Biochemist: The target is an IrrE N-terminal-like domain-containing protein from Moorella.

Target sequence: MQEYIIKAVNDLVKKYNTRDPLKLAECLGIKIFHYPFRKIKGMVLEFMGRKLIGINSSLPKAEQIIIVGHEIGHDQLSPAGLGYFFMVENTCIITGSEEYRANAFTAELLLAEERPRYGQTIEEFAAELGVPPELVKIKFIK

Starting nanobody, numbered sequentially: DVQLVESGGGLVQPGGSLRLSCAASESINDEHILAWYRQGPGEQRELVAVIISKDLPLYADSVKGRFTISRDNAKNMVYLLMSNLRPEDTAVYYCNRIDEDPWGQGTQVTVSS

Here is the predicted structure of the unmutated complex.
Amino acid sequence: MQEYIIKAVNDLVKKYNTRDPLKLAECLGIKIFHYPFRKIKGMVLEFMGRKLIGINSSLPKAEQIIIVGHEIGHDQLSPAGLGYFFMVENTCIITGSEEYRANAFTAELLLAEERPRYGQTIEEFAAELGVPPELVKIKFIK
Amino acid sequence: DVQLVESGGGLVQPGGSLRLSCAASESINDEHILAWYRQGPGEQRELVAVIISKDLPLYADSVKGRFTISRDNAKNMVYLLMSNLRPEDTAVYYCNRIDEDPWGQGTQVTVSS
């Protein structure tokens, strides 16, 4: 994981004293709305100085929180002129993409203070934390 | 499936104005997120304007200050008021609820002298 992503997360956590994506969105002045999207998991919009994150209300609550972290990652790492984004497929394979960077931001935000037990598999650790294995791989494998 | 019928397109000169209309076959309310898209020749469909709640319109940078999205829930209508039109605004314009699949046929807007 690239150092500037780790620094961006650490700076936010230091400034606002939280790793909770919902609390961070509030501190950043980002409004959250929920909508039962058919195809996308979430989106981020910025128009006329307003920042909004839309969350697919049809998803499990744990996944909704991950999507908030993902969209904050887009906002913090690629700020101007943002469209909408969603977690699809295996975008973490393409190191340096916008989707990889948002996933890496989320992995650092949620997992930096977590450690797997000796002998624990990636799948077991991810299930214990309620996160996709892909985030665990980004944080702990490369 | 919700049917959406676009109308109001046509040929206009640069600097002109048009008002596009979109009639929905089902009731729309303040909880629906409604959008206008456009597709130019050989291009992908792009989001032009969205109205997320009762009074929150958002616009692509290319049309900001020139286009206005609105809705009339009592009439099941969505509108796009386009002013100061440019040749690059030439496209088929589509209306839909955000992230919905059935698309109408669209309405052609051509800006040419």
């Amino acid at each position: 994981m690239q150092e500037y992503i780790i620094k961006a997360v650490n700076d936010l956590v230091k400034k606002y004293n939280t790793r909770d994506p919902l609390k961070l969105a509030e501190c950043l002045g980002i409004k959250i709305f929920h909508y039962p999207f058919r195809k996308i998991k979430g989106m981020v919009l910025e128009f006329m100085g307003r920042k909004l994150i839309g969350i697919n209300s049809s998803l499990p609550k744990a996944e909704q929180i991950i999507i908030v972290g993902h969209e904050i990652g887009h906002d913090q790492l690629s700020p101007a002129g943002l469209g909408y984004f969603f977690m699809v497929e295996n975008t973490c394979i393409i190191t340096g993409s916008e989707e990889y960077r948002a996933n890496a931001f989320t992995a650092e935000l949620l997992l930096a203070e977590e450690r797997p037990r000796y002998g624990q598999t990636i799948e077991e650790f991810a299930a214990e934390l309620g996160v996709p294995p892909e985030l665990v791989k980004i944080k702990f494998i490369k | 499936d919700v049917q959406l019928v676009e109308s109001g397109g046509g040929l206009v000169q640069p600097g002109g104005s048009l008002r596009l209309s979109c009639a929905a076959s089902e009731s729309i309310n303040d909880e629906h997120i409604l959008a206008w898209y456009r597709q130019g020749p050989g291009e992908q469909r792009e989001l032009v304007a969205v109205i997320i709640s009762k009074d929150l319109p958002l616009y692509a940078d290319s049309v900001k200050g020139r286009f206005t999205i609105s809705r009339d829930n009592a009439k099941n209508m969505v509108y796009l008021l386009m002013s100061n039109l440019r040749p690059e605004d030439t496209a088929v314009y589509y209306c839909n609820r955000i992230d919905e699949d059935p698309w109408g046929q669209g309405t052609q807007v051509t800006v040419s002298s």

Structural biologist: All structures and binding outcomes here are computed, and none has been checked by experiment.

Biochemist: Suppose the nanobody takes p.Asp101Trp. What happens to binding?

Structural biologist: Predicted binding decreases. Asp101, in CDR3, forms a salt bridge with the target's Lys39. Tryptophan replaces that charge with a bulky neutral ring, and the variant has no reliable placement on the target. The charge pair probably matters. The starting design remains our template, the best so far.

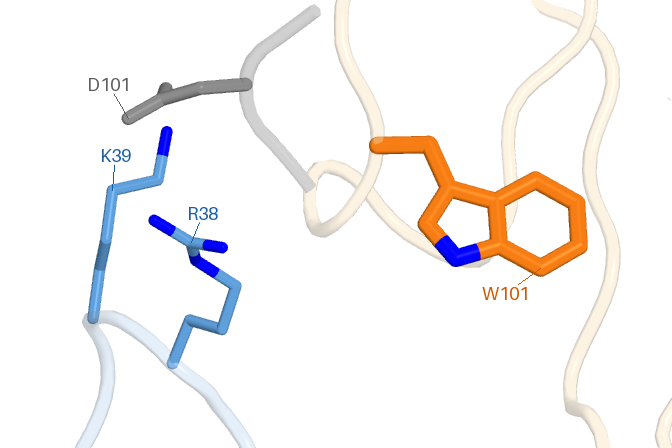
Close-up of p.Asp101Trp on the template's pose, with the old side chain gray, the new one orange and target Arg38 and Lys39 blue. Here and below, any dashes link polar atoms that lie close in one sampled model; the text counts only contacts that most of the models share.

Biochemist: Does p.Asp99Ser strengthen or weaken the complex?

Structural biologist: It weakens it, by prediction. Asp99, also in CDR3, lies against the target loop from Phe37 to Ile40 and hydrogen bonds to the backbone of Arg38, Lys39 and Ile40. With serine, no convincing complex emerges. A short, neutral hydroxyl is probably a poor substitute for a carboxylate that can accept several hydrogen bonds.

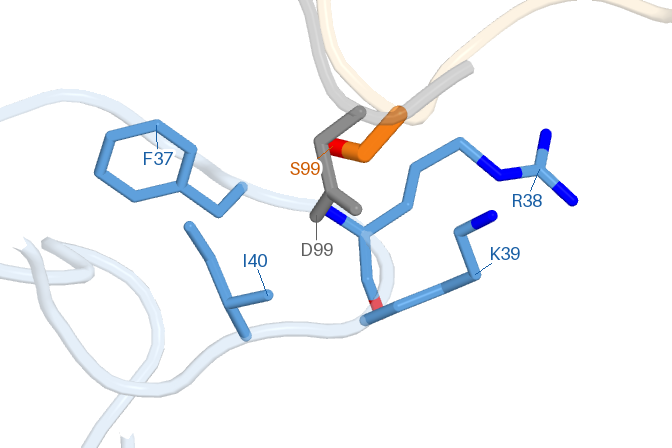
Mutation p.Asp99Ser on the template's pose, with target Phe37, Arg38, Lys39 and Ile40.

Biochemist: Does the p.Ile52Leu/p.Leu58Val/p.Asp99Tyr variant bind more tightly than the template?

Structural biologist: No, predicted binding is weaker. In the template's CDR2, Ile52 touches target Phe33 and Leu45, while Leu58 meets target Leu45, Phe47 and Leu52. Both positions stay hydrophobic, but the variant finds no dependable binding mode. Losing Asp99 could be enough, though this round cannot separate the mutations.

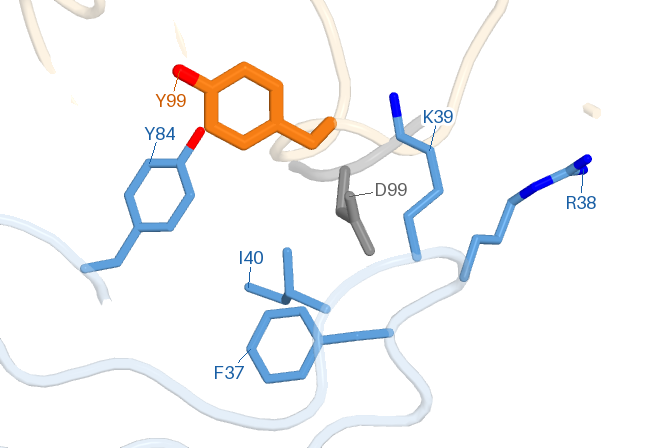
Mutation p.Asp99Tyr on the template's pose, with target Phe37 through Ile40 and Tyr84.

Biochemist: What happens with p.Ile52Pro/p.Leu56Thr/p.Ile98Val/p.Glu100Ile?

Structural biologist: Binding is expected to decrease, and the new contacts are unresolved. Valine shortens the binder's Ile98, which rests on target Tyr35 and Phe37, and isoleucine cannot keep Glu100's salt bridge to target Arg38. Proline may distort CDR2, whereas the binder's Leu56 only grazes target Arg50 and Leu52. There are several plausible causes.

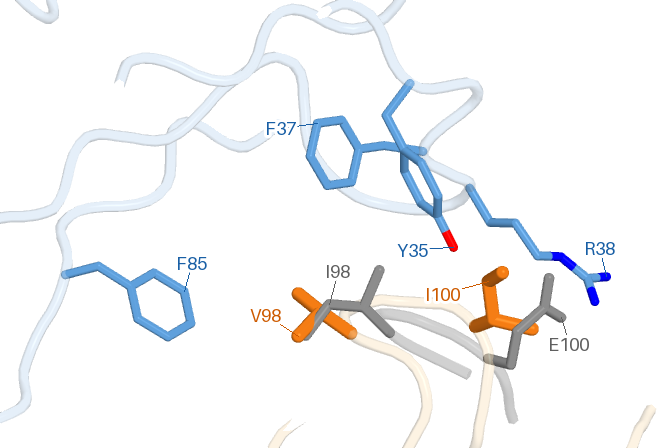
Mutations p.Ile98Val/p.Glu100Ile, with target Tyr35, Phe37, Arg38 and Phe85.

Biochemist: Is the complex stronger or weaker with p.Asp99Glu?

Structural biologist: Weaker, as modelled, with no trustworthy placement. Glutamate keeps the charge but adds a methylene. I infer that the hydrogen bonds to the target's loop backbone need the carboxylate at aspartate's reach, so charge alone is insufficient.

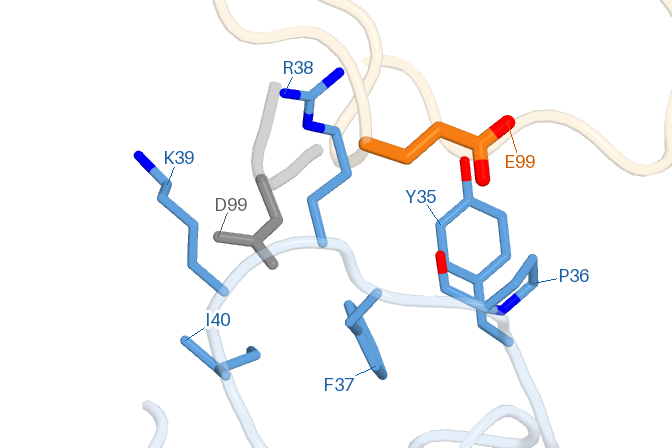
Mutation p.Asp99Glu on the template's pose, with target Tyr35 through Ile40.

Biochemist: Does p.Ile33Phe/p.Ile98Phe/p.Glu100Phe give tighter binding?

Structural biologist: No, it is predicted to be weaker. The binder's Ile33, in CDR1, sits against target Phe33 and Tyr35, and its Ile98 against target Tyr35 and Phe37. Rings could stack there in principle, but the variant doesn't settle into a clear position. Crowding may contribute, as may losing the salt bridge to target Arg38.

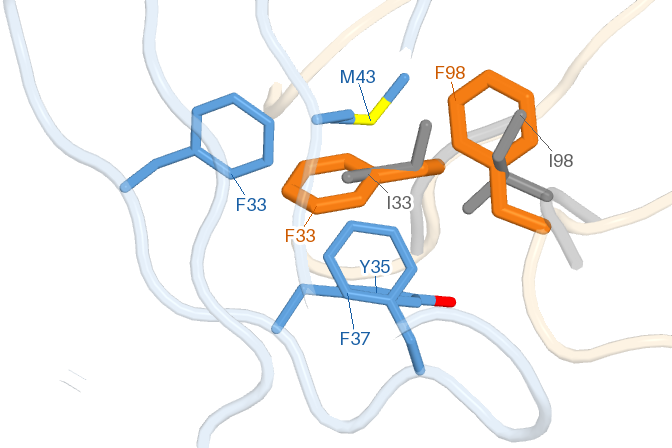
Mutations p.Ile33Phe/p.Ile98Phe on the template's pose, with target Phe33, Tyr35, Phe37 and Met43.

Biochemist: And if we introduce p.Glu31Val/p.Ile33Trp/p.Leu56Trp/p.Ile98Leu?

Structural biologist: Computed binding decreases, although the CDR3 acids are intact. The binder's Glu31 and Leu56 have only marginal contacts to lose, but its Ile33 and Ile98 both lie on the target's aromatic patch around Tyr35. Added bulk or altered branching may spoil that fit. Without a reliable complex, I cannot say which.

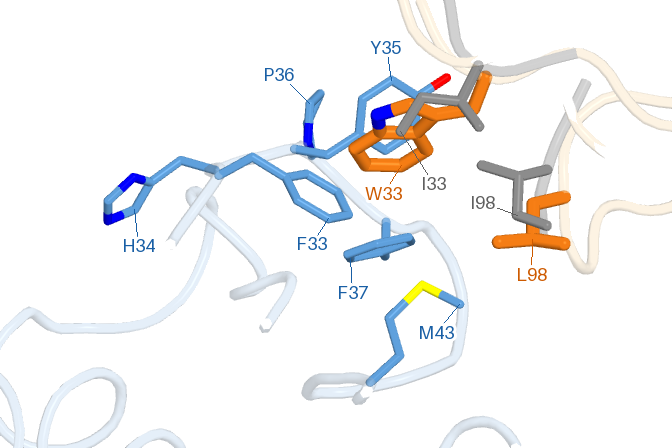
Mutations p.Ile33Trp/p.Ile98Leu on the template's pose, with target Phe33 through Phe37 and Met43.

Biochemist: Would p.Ile52Leu/p.Asp99Val/p.Asp101Asn strengthen or weaken the complex?

Structural biologist: The prediction is that it weakens it, leaving the placement uncertain. Valine's side chain cannot hydrogen bond to the target loop, and asparagine lacks the charge that pairs with target Lys39. Those losses seem likelier causes than reshaping the binder's Ile52, but none is isolated here.

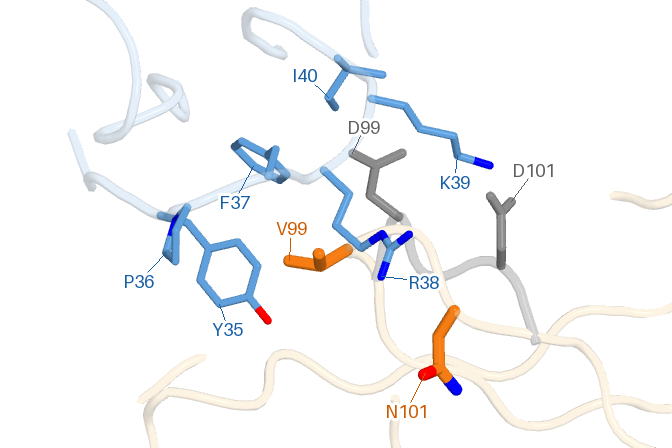
Mutations p.Asp99Val/p.Asp101Asn on the template's pose, with target Tyr35 through Ile40.

Biochemist: Does the p.Asp99Gln variant bind more tightly than the template?

Structural biologist: No, modelled binding is weaker, and no clear complex forms. Glutamine can hydrogen bond, but it is longer than aspartate and neutral. Together with serine and glutamate, it suggests that the backbone of target Arg38 to Ile40 favors a side chain both short and acidic.

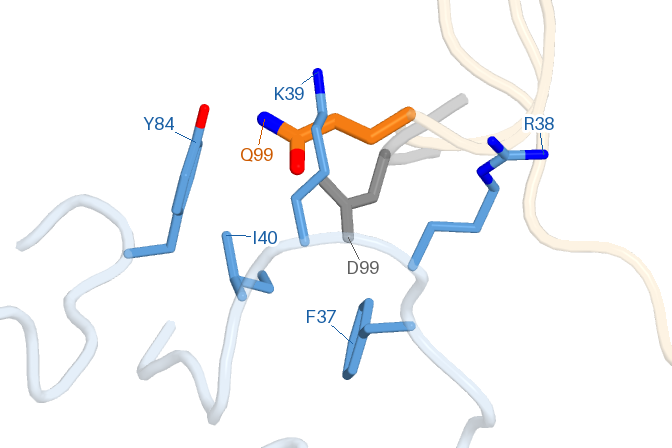
Mutation p.Asp99Gln on the template's pose, with target Phe37 through Ile40 and Tyr84.

Biochemist: Suppose we introduce p.Leu58Phe/p.Tyr59Asp/p.Glu100Asp. What happens to binding?

Structural biologist: Predicted binding increases, and this becomes the template. The binder's Phe58 covers target Leu45, Phe47 and Leu52, as leucine did, perhaps more fully. Asp100 keeps both the packing and the salt bridge with target Arg38. Tyr59 only brushed target Phe47, and Asp59 has no persistent contact. The nanobody also shifts on the target, so no single mutation can take the credit.

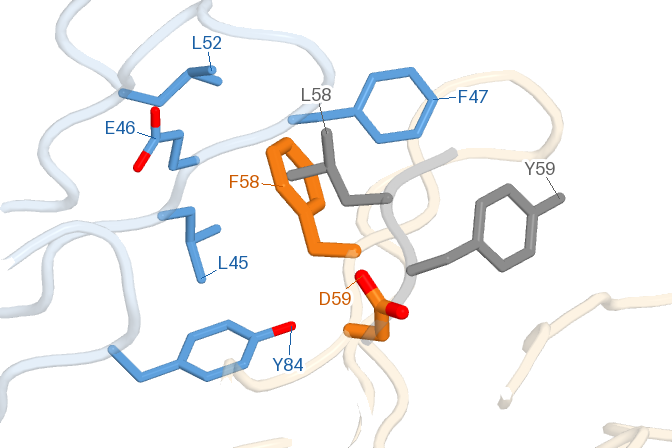
Mutations p.Leu58Phe/p.Tyr59Asp, with target Leu45, Glu46, Phe47, Leu52 and Tyr84.

Biochemist: Does p.Leu56Met/p.Pro57Ile/p.Phe58Leu/p.Asp59Tyr strengthen or weaken that complex?

Structural biologist: It is predicted to weaken it, so the template stands. Within CDR2, Leu58 retains target Leu45 and Phe47 but loses target Leu52, which Met56 now reaches. Ile57 gives up proline's faint touch on target Phe47, while Tyr59 gains one. These contacts mostly trade places and don't clearly explain the decline.

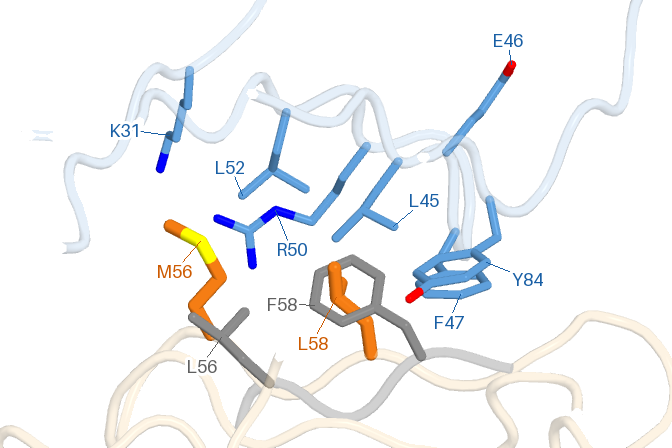
Mutations p.Leu56Met/p.Phe58Leu, with target residues including Leu45, Phe47, Arg50 and Leu52.

Biochemist: Is binding tighter with p.Glu31Lys/p.Pro57Ala/p.Asp99Phe?

Structural biologist: No, it is predicted to be far weaker, with no credible placement. The binder's Glu31 and Pro57 only skim target Tyr35 and Phe47, respectively. Phenylalanine at 99 removes the carboxylate that holds the target's loop backbone, making it my main suspect, though the charge reversal at 31 could contribute.

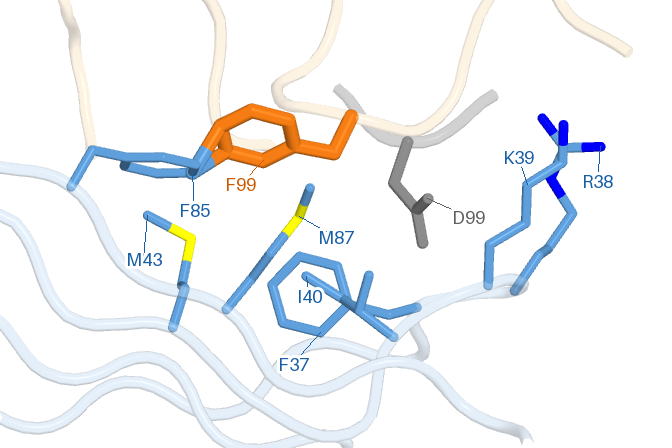
Mutation p.Asp99Phe, with target Phe37 through Ile40, Met43, Phe85 and Met87.

Biochemist: What does p.Asp59Tyr do on its own?

Structural biologist: Computed binding increases, giving a new template that retains Phe58 and Asp100. Where aspartate made no lasting contact, the restored tyrosine lies against target Phe47. The binder's Lys64 also meets that ring, and its Leu56 reaches target Arg50. An aromatic side chain probably suits this hydrophobic spot better than a charge. So the earlier gain apparently came despite Asp59, and the earlier loss despite Tyr59.

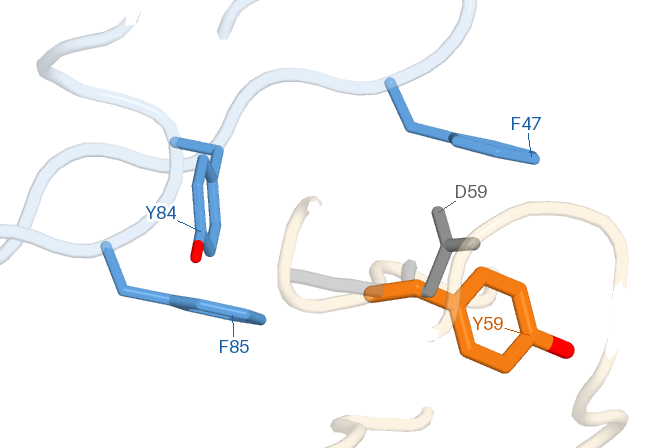
Mutation p.Asp59Tyr, with target Phe47, Tyr84 and Phe85.

Biochemist: Is the complex strengthened or weakened by p.His32Thr/p.Ile33Val/p.Pro57Ile/p.Phe58Ser?

Structural biologist: Strengthened, in the prediction, and all four mutations join the template. Ser58 keeps Phe58's contacts with target Leu45 and Phe85, drops those with target Phe47 and Leu52, and hydrogen bonds to the backbone of target Glu46. The binder's Val50 now meets target Leu45. Its Leu56 moves from target Arg50 onto Phe47, a ring that its Tyr59 and Lys64 no longer press against.

In CDR1, Val33 stays on target Tyr35 but loses isoleucine's backbone hydrogen bond to it and the contact with target Phe33. Thr32 and Ile57 touch the target only lightly, like their predecessors. A smaller residue at 58 may let CDR2 settle against the target's strand, but the mutations arrive together, so that is an inference.

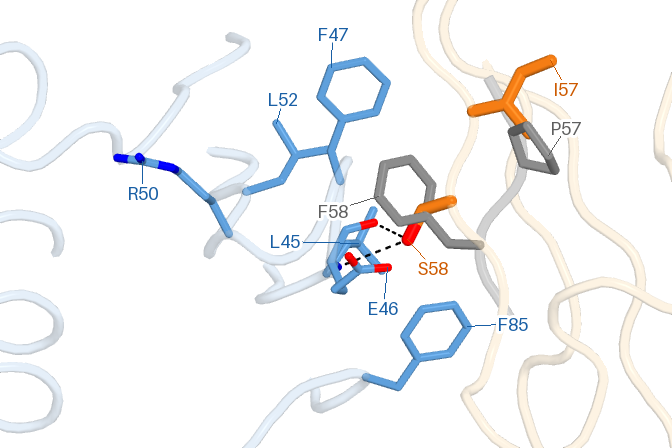
Mutations p.Pro57Ile/p.Phe58Ser, with target Leu45, Glu46, Phe47, Arg50, Leu52 and Phe85.

Biochemist: Does the p.Val50Phe/p.Asp55Leu/p.Leu56Asn/p.Asp99Ser variant bind more tightly than this template?

Structural biologist: No, expected binding is far weaker, and no dependable complex emerges. Serine at 99 was already unfavorable alone. In addition, phenylalanine may crowd target Leu45, where the binder's Val50 sits, and asparagine puts a polar group where its Leu56 covers target Phe47 and Leu52. The binder's Asp55 had only a glancing contact with target Phe47.

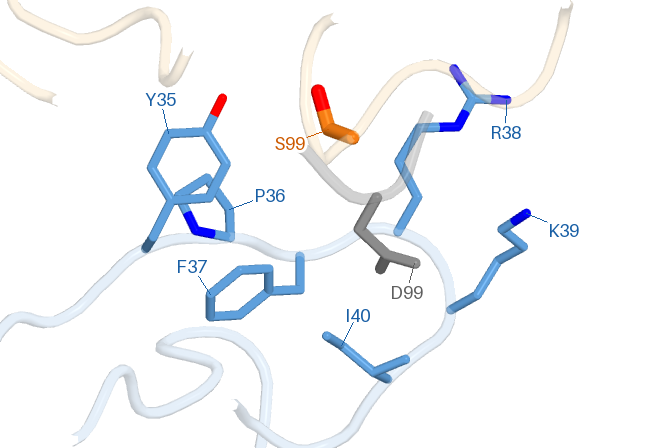
Mutation p.Asp99Ser on the template's pose, with target Tyr35 through Ile40.

Biochemist: Which design comes out best overall?

Structural biologist: The one carrying p.His32Thr/p.Ile33Val/p.Pro57Ile/p.Leu58Ser/p.Glu100Asp relative to the start. Its predicted binding is far better than the starting design's, although confidence in the interface is only moderate.

Its sequence: DVQLVESGGGLVQPGGSLRLSCAASESINDETVLAWYRQGPGEQRELVAVIISKDLISYADSVKGRFTISRDNAKNMVYLLMSNLRPEDTAVYYCNRIDDDPWGQGTQVTVSS

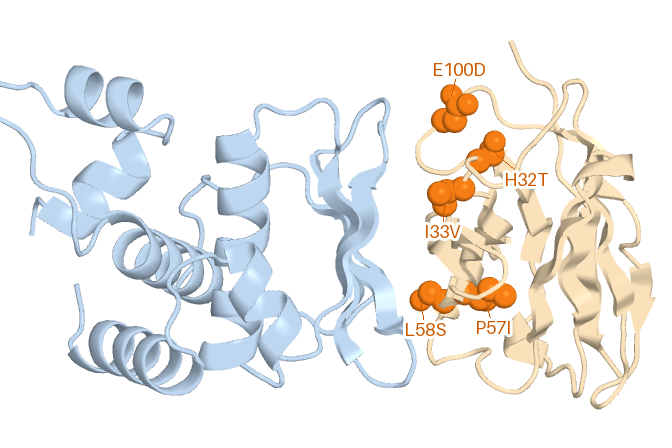
The whole final complex, with the target pale blue, the binder pale orange and side chains that differ from the start as orange spheres.

Biochemist: So what does this target want from a binder?

Structural biologist: The predictions favor an acidic CDR3 against the target loop from Phe37 to Ile40. Asp99 holds the loop's backbone, and every design replacing it fares worse. Aspartate or glutamate at 100 pairs with target Arg38, and Asp101 with target Lys39.

Beside that, they favor modest aliphatic side chains on the target's strands. The binder's Val33 and Ile98 cover target Tyr35, with Ile98 also reaching target Phe37 and Met43. Its Val50 meets target Leu45, its Ile52 meets target Phe33, and its Leu56 covers target Phe47 and Leu52. Position 58 can offer either hydrophobic packing or, in the best design, a serine bonded to the backbone of target Glu46. From the framework, the binder's Leu47 and Ala60 rest on target Phe85, and its Lys64 forms a salt bridge with target Glu46.

The predictions argue against changing the length or charge of the binder's Asp99, removing the neighboring acids, or putting aspartate in place of its Tyr59. Large aromatics at binder positions 33, 50, 56 and 98 also look unpromising, though that evidence comes only from combined mutations.